Scientist: The target is an archaeal JAB domain-containing protein, with this sequence: MSFRFKKELLEALCDACRQVYPNEFLALLGVKKDKGLVEEFVAVPAEFGRNFSSYRLDLLPIDSSIVGSIHSHPSASANPSIQDLKVFARGKVNLIIAFPFDLKTIKAFDNHGKELEIVME

The starting binder is a nanobody, numbered sequentially along its chain: QVQLVESGGGLVQAGGSLRLSCAASGFTIRISNSAWYRQAPGKEREWVAAIKPLIGTTKYADSVKGRFTISRDNAKNTVYLQMNSLKPEDTAVYYCYVNLVGDYWGQGTQVTVSA

This is the structural model for those sequences.
Amino acid sequence: MSFRFKKELLEALCDACRQVYPNEFLALLGVKKDKGLVEEFVAVPAEFGRNFSSYRLDLLPIDSSIVGSIHSHPSASANPSIQDLKVFARGKVNLIIAFPFDLKTIKAFDNHGKELEIVME
Amino acid sequence: QVQLVESGGGLVQAGGSLRLSCAASGFTIRISNSAWYRQAPGKEREWVAAIKPLIGTTKYADSVKGRFTISRDNAKNTVYLQMNSLKPEDTAVYYCYVNLVGDYWGQGTQVTVSA
């Protein structure tokens, strides 16, 4: 299944990455009525992606609408690390946003780490 | 520096209404997870309502559904909890909670509902 992204969503994610820099930003990506349109996210602590079982998920508004993830790189490279590839396997679509956190620094990947084209609406 | 300032608490008779406000500074509320929690004396803090970033999908605890409404004003960088049909069981200190990179809590505002 291919995903499209609301432009406002991608801009908000970039803004979030800039606001938390130099800390890592991490969020889960969600859909609503249109299951192919990513239009919401839930911010999570950066360590959440490494230790799902150790965090109180009931404190966050996480639900079945989640389809993937986004995290930031403090470098200018949006290429996934080995650790990123392990996390990607849990989602259908995964974004990396690299410094300086603009729309052009975003790369998208499927659950196997294959780069996807970003289609905006 | 992140700061959260709650206001709007007070004493109200059962069946009445209050609106709580949580003014945020030091970050943008629009891109944050926002929620209200409450704690009654001698009880654990419990989640009440949440609003997701951006388009603002909301969620509520069963005990408050249909009576409470969480909302957000991005221009004022403020989250609200409209509490209607208040019951004595709603008496508690209400806390604003925001998550972006970490957990941020307000100092709390007292809500007291008399019979």
């Amino acid at each position: 299944m291919s995903f499209r992204f609301k432009k406002e969503l991608l801009e908000a994610l970039c803004d979030a990455c800039r606001q938390v820099y130099p800390n890592e930003f991490l969020a889960l990506l969600g859909v609503k009525k249109d299951k192919g349109l990513v239009e919401e996210f839930v911010a999570v602590p950066a360590e959440f992606g490494r230790n799902f079982s150790s965090y109180r998920l009931d404190l966050l508004p996480i639900d079945s609408s989640i389809v993937g993830s986004i995290h930031s790189h403090p470098s200018a490279s949006a290429n996934p690390s080995i650790q990123d590839l392990k996390v990607f396997a849990r989602g259908k679509v995964n974004l990396i946003i690299a410094f300086p956190f603009d729309l052009k620094t975003i790369k998208a990947f499927d659950n196997h780490g294959k780069e996807l084209e970003i289609v905006m609406e | 520096q992140v700061q959260l300032v709650e206001s709007g608490g007070g004493l109200v008779q059962a069946g009445g209404s209050l609106r709580l406000s949580c003014a945020a500074s030091g970050f943008t509320i629009r891109i944050s997870n926002s929620a209200w929690y409450r704690q009654a004396p001698g009880k654990e803090r419990e989640w009440v309502a949440a609003i997701k970033p951006l388009i603002g999908t909301t969620k509520y605890a069963d005990s408050v559904k249909g009576r409470f409404t969480i909302s957000r004003d991005n221009a004022k960088n403020t989250v609200y909890l409209q509490m209607n049909s208040l019951k004595p069981e709603d008496t508690a200190v209400y806390y604003c909670y925001v998550n972006l990179v970490g957990d941020y809590w307000g100092q709390g505002t007292q809500v007291t509902v008399s019979a």

The structures and binding outcomes here are all predictions, with no experimental measurements behind them.

What does G102N, in the binder's CDR3, do?

Colleague: It is predicted to be neutral. Neither glycine nor asparagine keeps a steady contact with the target, so the added amide has no evident partner. The starting design remains the parent sequence.

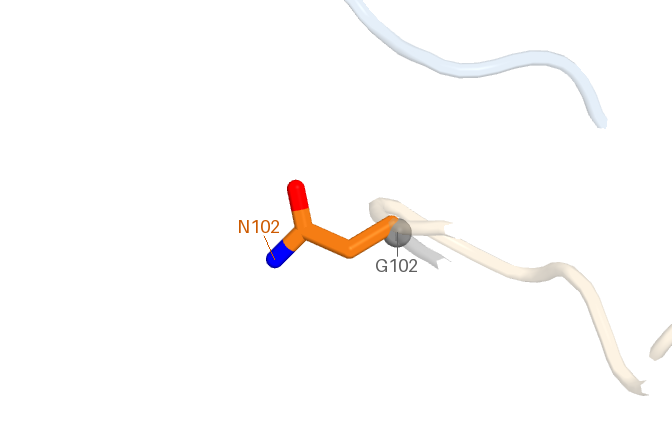
G102N has no target residue near enough to draw; close-ups show the old side chain in gray, the new in orange and target residues in blue. Dashes in these pictures mark polar contacts in a single prediction; a bond that most other predictions lack is treated as absent in the text.

Scientist: How about I31L, in CDR1?

Colleague: That is predicted to improve binding. Isoleucine rests against the target's helical residues A16 and Q19, whereas leucine lies across A12, D15 and A16. Leucine branches farther from the backbone, which may fit the surface over the two small alanines better. Binder V101 also gains contact with target N23. I31L joins the parent sequence.

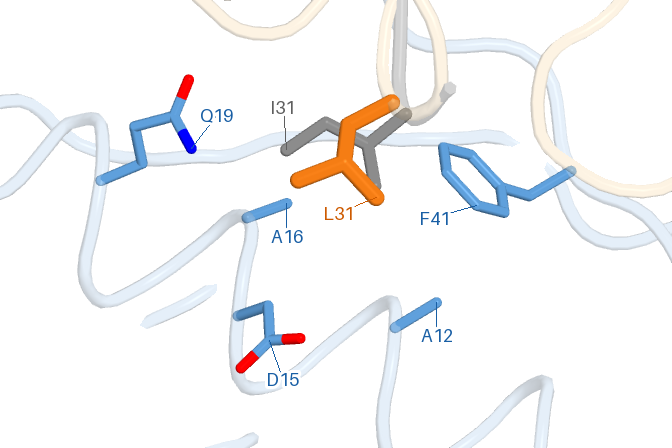
I31L beside target A12, D15, A16, Q19 and F41.

Scientist: What happens with K52N, in CDR2?

Colleague: Predicted affinity is far lower. The lysine forms salt bridges with target E40 and D63, hydrogen-bonds to S65 and leans on V42. Asparagine is shorter and uncharged, but this design has no reliable modelled placement, so we cannot tell whether losing those interactions is the cause. The parent keeps K52.

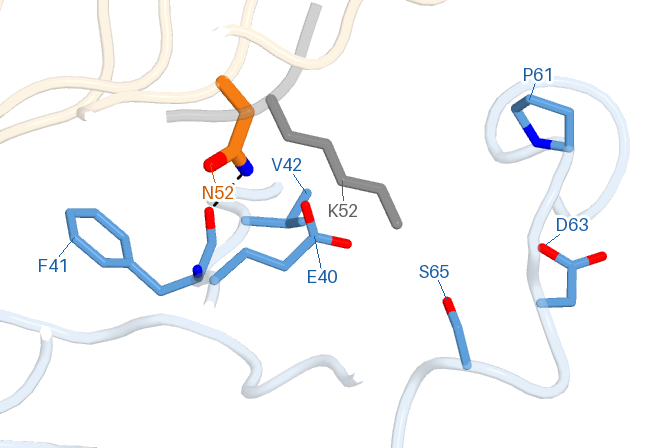
K52N with target E40, V42, P61, D63 and S65.

Scientist: And N33L, back in CDR1?

Colleague: It comes out behind in the prediction. The asparagine touches target V42, A43 and P61 and hydrogen-bonds to the backbone of A43. Leucine's side chain cannot make that bond and sits against V42, L60 and P61. Binder N99 picks up a bond to that backbone, but binder L100 and V101 lose target V20 and N23, respectively. The disturbance seems to spread into CDR3, and N33 stays.

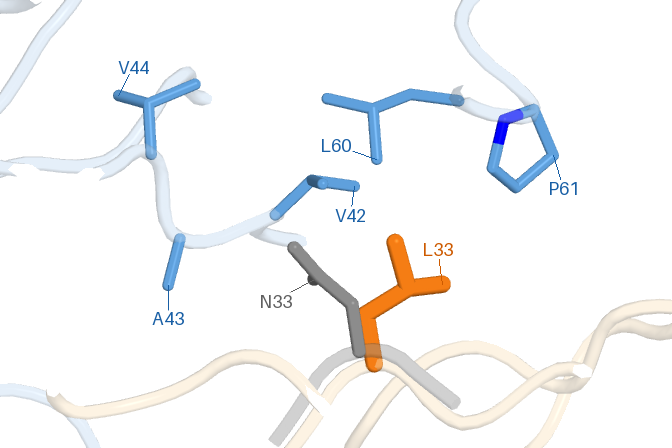
N33L among target V42, A43, V44, L60 and P61.

Scientist: How does P53I, in CDR2, fare?

Colleague: It is computed to be strongly unfavorable. Proline sits against F41 on a target strand, and with isoleucine the binding arrangement becomes uncertain. Since isoleucine is also nonpolar, proline's compact ring or its restraint on the loop may be what matters. The mutation is dropped.

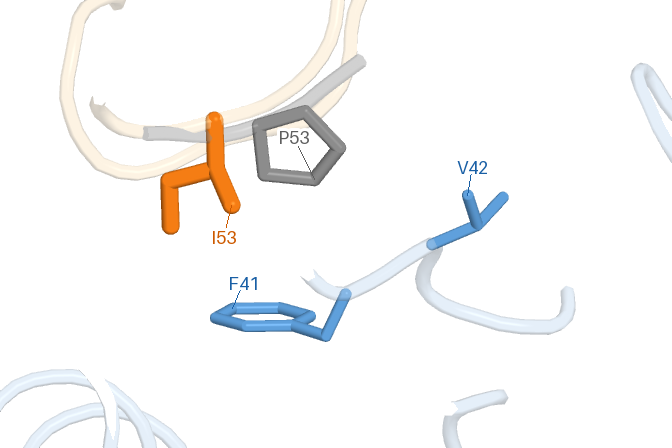
P53I next to target F41 and V42.

Scientist: What about L31N, in CDR1?

Colleague: That is predicted to impair binding severely. Leucine covers target A12, D15 and A16, while the asparagine design yields no trustworthy complex. The two side chains are similar in size, so a plausible reason is that a polar amide is poorly suited to lying over alanine methyl groups. L31 is retained.

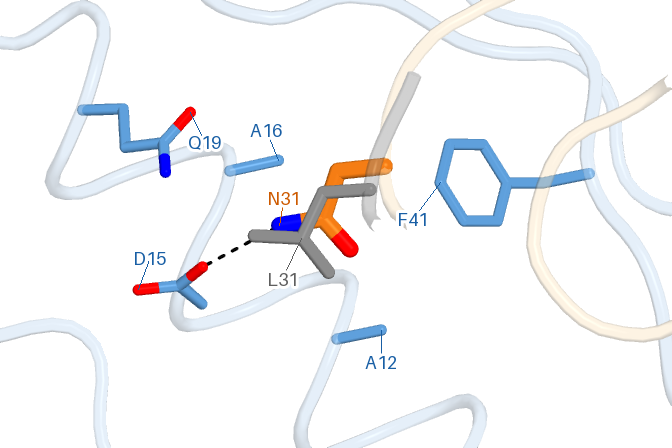
L31N alongside target A12, D15, A16, Q19 and F41.

Scientist: What does I55N do in CDR2?

Colleague: Predicted affinity is about the same. Isoleucine contacts target K32 and E39, whereas asparagine rests against E40 and hydrogen-bonds to it. This charged patch appears to accept a polar side chain in an even trade, and the parent sequence is unchanged.

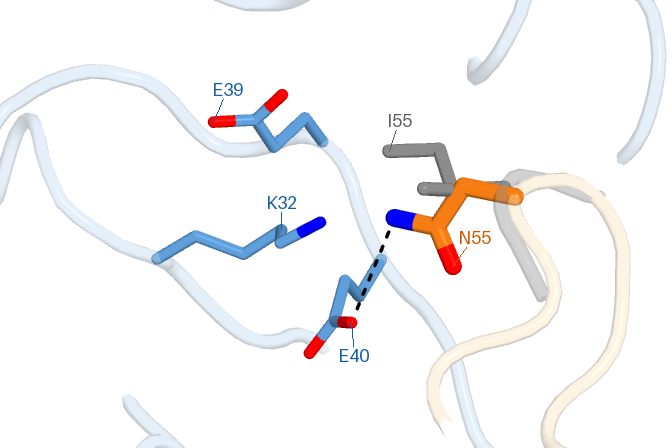
I55N near target K32, E39 and E40.

Scientist: And an aromatic ring in CDR1, with N33Y?

Colleague: It comes out far behind in the prediction. Tyrosine touches target L60 and P61, giving up asparagine's contacts with V42 and A43, including the backbone bond. Binder N99 again bonds to target A43, but binder L100 loses target V20 and F25, and binder V101 loses target N23. The ring is probably too bulky to let CDR3 settle, so it is not kept.

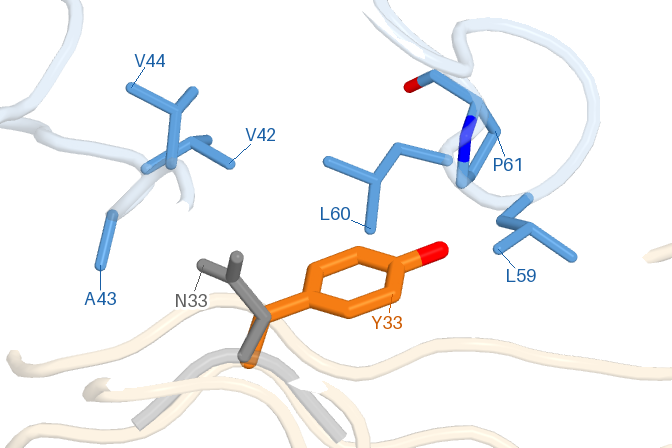
N33Y with target V42, A43, L60 and P61.

Scientist: What is the result for P53E?

Colleague: It is predicted to be highly deleterious. Proline's contact with target F41 gives way to a complex too uncertain to interpret. A flexible, charged glutamate would offer neither the ring's nonpolar face nor its hold on the CDR2 backbone, and either loss could contribute. Proline stays.

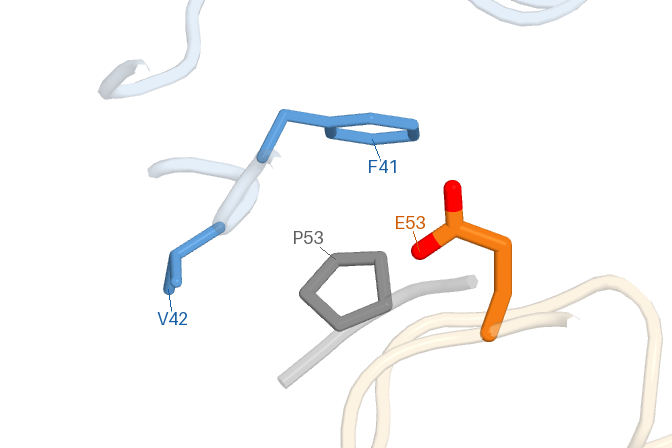
P53E beside target F41 and V42.

Scientist: How about Y97F, at the base of CDR3?

Colleague: The prediction puts it level with the parent. Tyrosine only grazes target Y55, L59 and L60, and phenylalanine, lacking the hydroxyl, makes no lasting contact. Binder Y37 and W105 also lose their interactions with target L59, which suggests that this edge of the interface contributes little. The parent retains Y97.

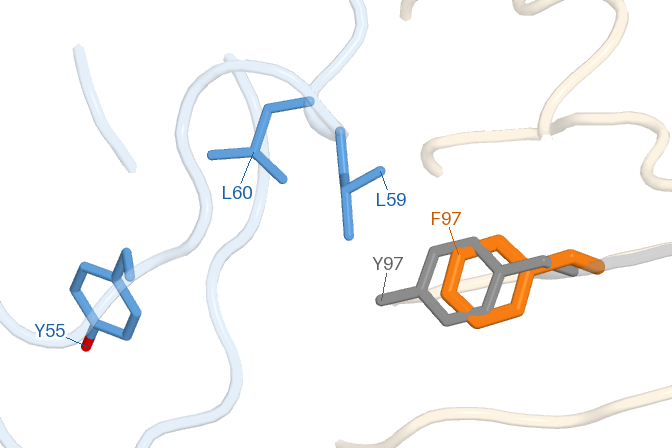
Y97F with target Y55, L59 and L60.

Scientist: What does P53N give?

Colleague: Much lower predicted affinity. Asparagine replaces the ring that meets target F41, and again the binder cannot be placed with confidence. Nonpolar, charged and neutral polar replacements all fare badly, pointing to something particular to proline, probably its shape or the loop geometry it sets. P53 remains.

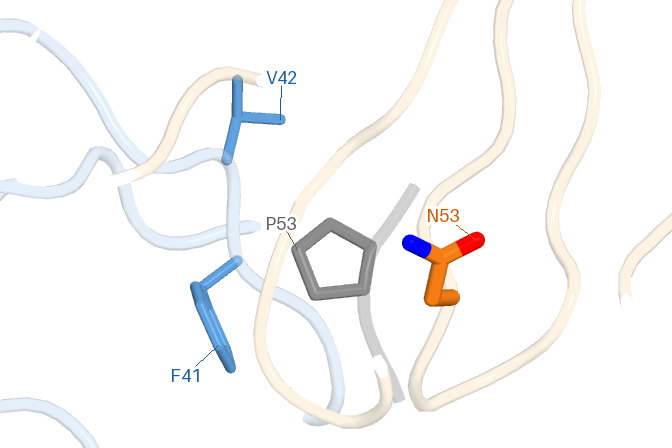
P53N laid onto the parent's pose, with target F41 and V42.

Scientist: What if T28G removes a CDR1 side chain?

Colleague: That is computed to be neutral. Threonine hydrogen-bonds to target Q19 through both side chain and backbone, and glycine holds no steady contact. Binder L31 gains target F41 and binder D103 gains target Y55, while binder V101 loses target N23. Either the Q19 bonds are worth little or the new contacts offset them. The parent keeps T28.

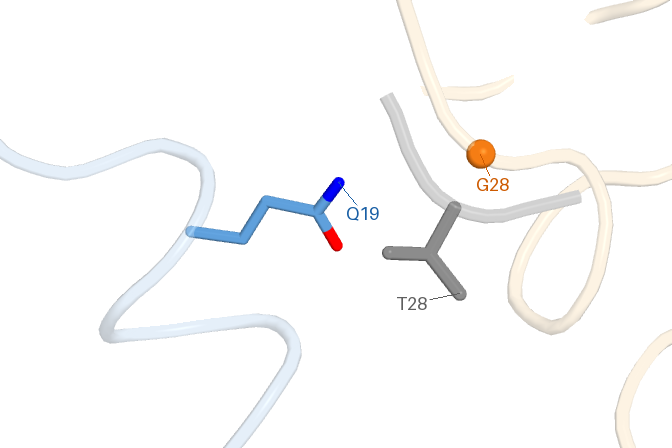
T28G next to target Q19.

Scientist: And A50K, in CDR2?

Colleague: It is predicted to impair binding. Alanine's methyl group sits against target P61, while lysine finds no stable partner. Binder Y37 also loses its bond to the backbone of target L59, and binder V101 its contact with target N23. A long, charged side chain seems ill suited to this small nonpolar contact, and A50 stays.

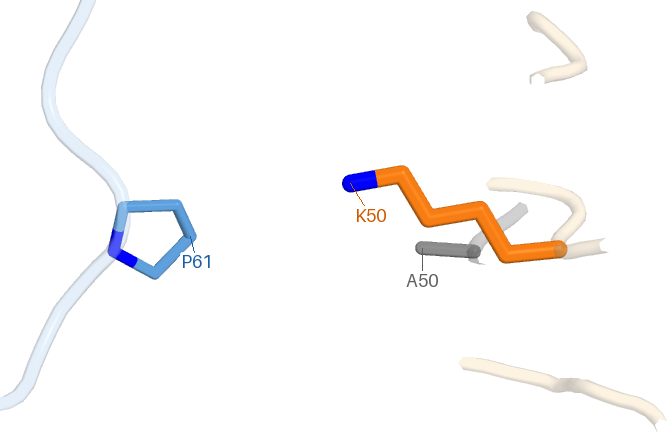
A50K beside target P61.

Scientist: How does I29V, in CDR1, compare?

Colleague: Predicted binding is essentially unchanged, so the parent stands. Neither side chain engages the target consistently. The contact between binder V101 and target N23 disappears without apparent cost, suggesting that it explains little of the other outcomes.

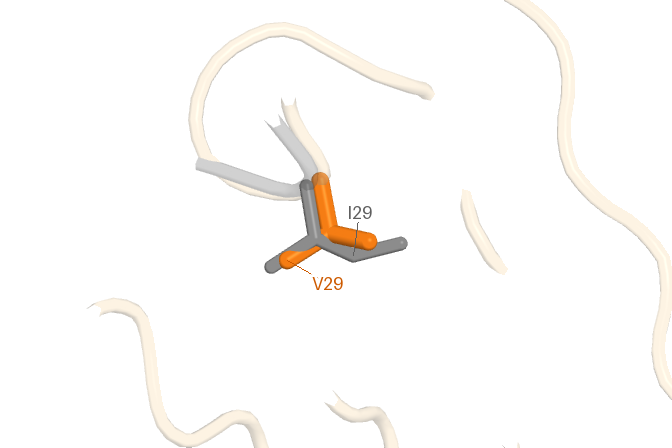
I29V, with no target residue close enough to be shown.

Scientist: What about serine in CDR2, with K52S?

Colleague: It comes out about even in the prediction. Serine gives up the salt bridges to target E40 and D63 and touches P61 instead. Binder W47, P53 and T57 gain contacts with target L59, V42 and P61, respectively, while binder N33 loses target P61 and binder Y37 loses target L59. That repacking may compensate. The lysine's charge thus looks dispensable, and its loss alone cannot explain K52N. The parent still carries K52.

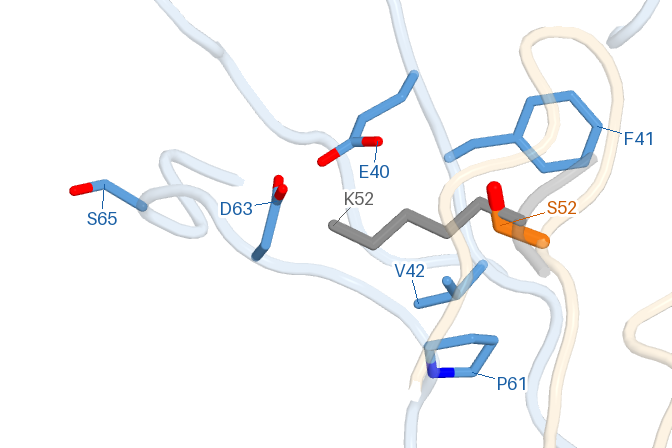
K52S among target E40, V42, P61, D63 and S65.

Scientist: What does N33D do in CDR1?

Colleague: It is computed to be unfavorable. Aspartate preserves the contacts with target V42 and A43, including a backbone hydrogen bond, but no longer touches P61. Binder N99 gains a bond to target A43, while binder R30 loses its salt bridge to target D15 and binder W105 loses target L59. Size and hydrogen bonding are apparently not enough, and partly burying a negative charge may be costly. N33 is kept.

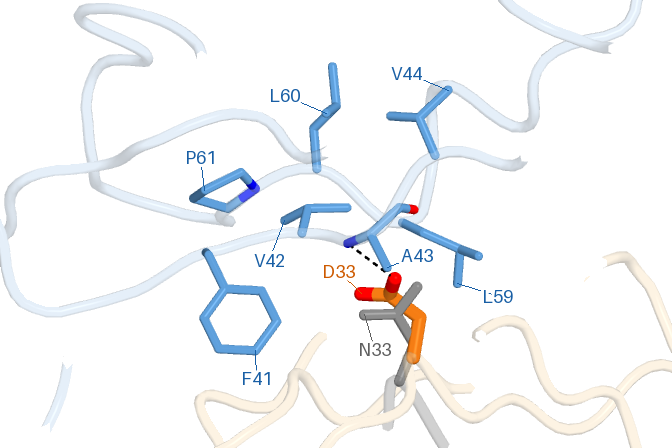
N33D with target V42, A43, L59 and P61.

Scientist: How does I55T, in CDR2, turn out?

Colleague: Predicted affinity is higher. Threonine exchanges isoleucine's contacts with target K32 and E39 for packing and a hydrogen bond with E40, although binder T57 loses its bond to target K32. Asparagine makes the same E40 contacts without a benefit, so the bond alone does not explain this. Perhaps it helps that threonine adds a hydroxyl while keeping isoleucine's branching near the backbone. I55T enters the parent sequence alongside I31L.

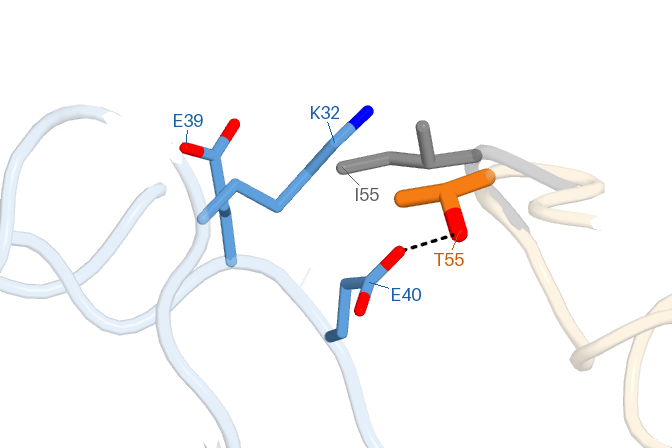
I55T near target K32, E39 and E40.

Scientist: And N99L, in CDR3?

Colleague: That is predicted to be strongly beneficial. Asparagine touches only target P45, whereas leucine spreads over A43, V44 and P45. All three are nonpolar, so covering them with a hydrocarbon side chain probably buries more hydrophobic surface and avoids stripping water from an amide. The mutation is carried forward.

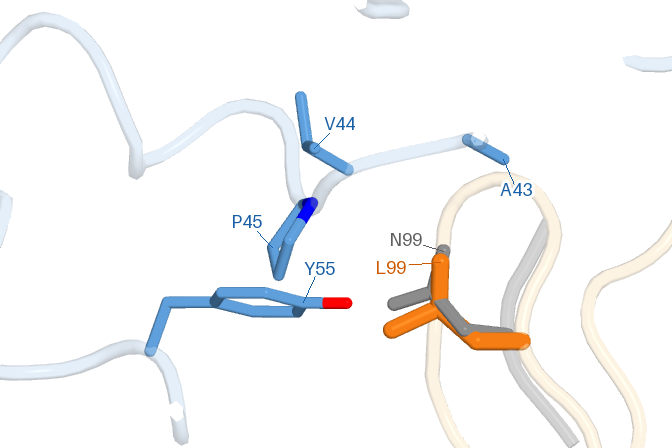
N99L with target A43, V44, P45 and Y55.

Scientist: Which design is best overall?

Colleague: I31L+I55T+N99L, which comes out far ahead of the start in the prediction and has a confidently modelled interface. Its sequence is: QVQLVESGGGLVQAGGSLRLSCAASGFTIRLSNSAWYRQAPGKEREWVAAIKPLTGTTKYADSVKGRFTISRDNAKNTVYLQMNSLKPEDTAVYYCYVLLVGDYWGQGTQVTVSA

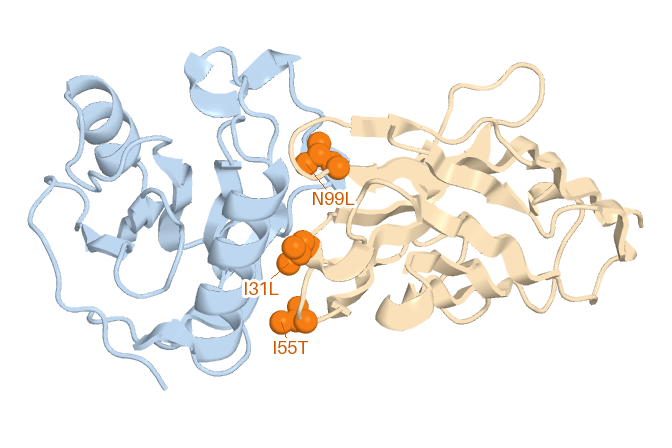
The whole final complex, with the target pale blue, the binder pale orange and the side chains of I31L+I55T+N99L as orange spheres.

Scientist: So what does this target want from a binder?

Colleague: The predictions favor well-fitted nonpolar side chains on two patches: binder L31 on the target helix around A12 and A16, and binder L99 on target A43 through P45. Along the target's strand, they favor binder P53 against F41, a small, neutral binder N33 bonding to the backbone of A43, and binder T55 bonding to E40. Alanine at binder position 50 suits target P61 better than lysine does.

The modelled interface also has binder L54 on target E8, L9, A12 and F41, and binder L100 and V101 around target V20, though no mutation tests them. Binder position 52 accepts lysine or serine, and positions 28, 29, 97 and 102 each tolerate the one change tried.

On the binder, the predictions argue against replacing P53, against asparagine at 31 or 52, against lysine at 50, and against a hydrophobic, bulky or acidic side chain at 33.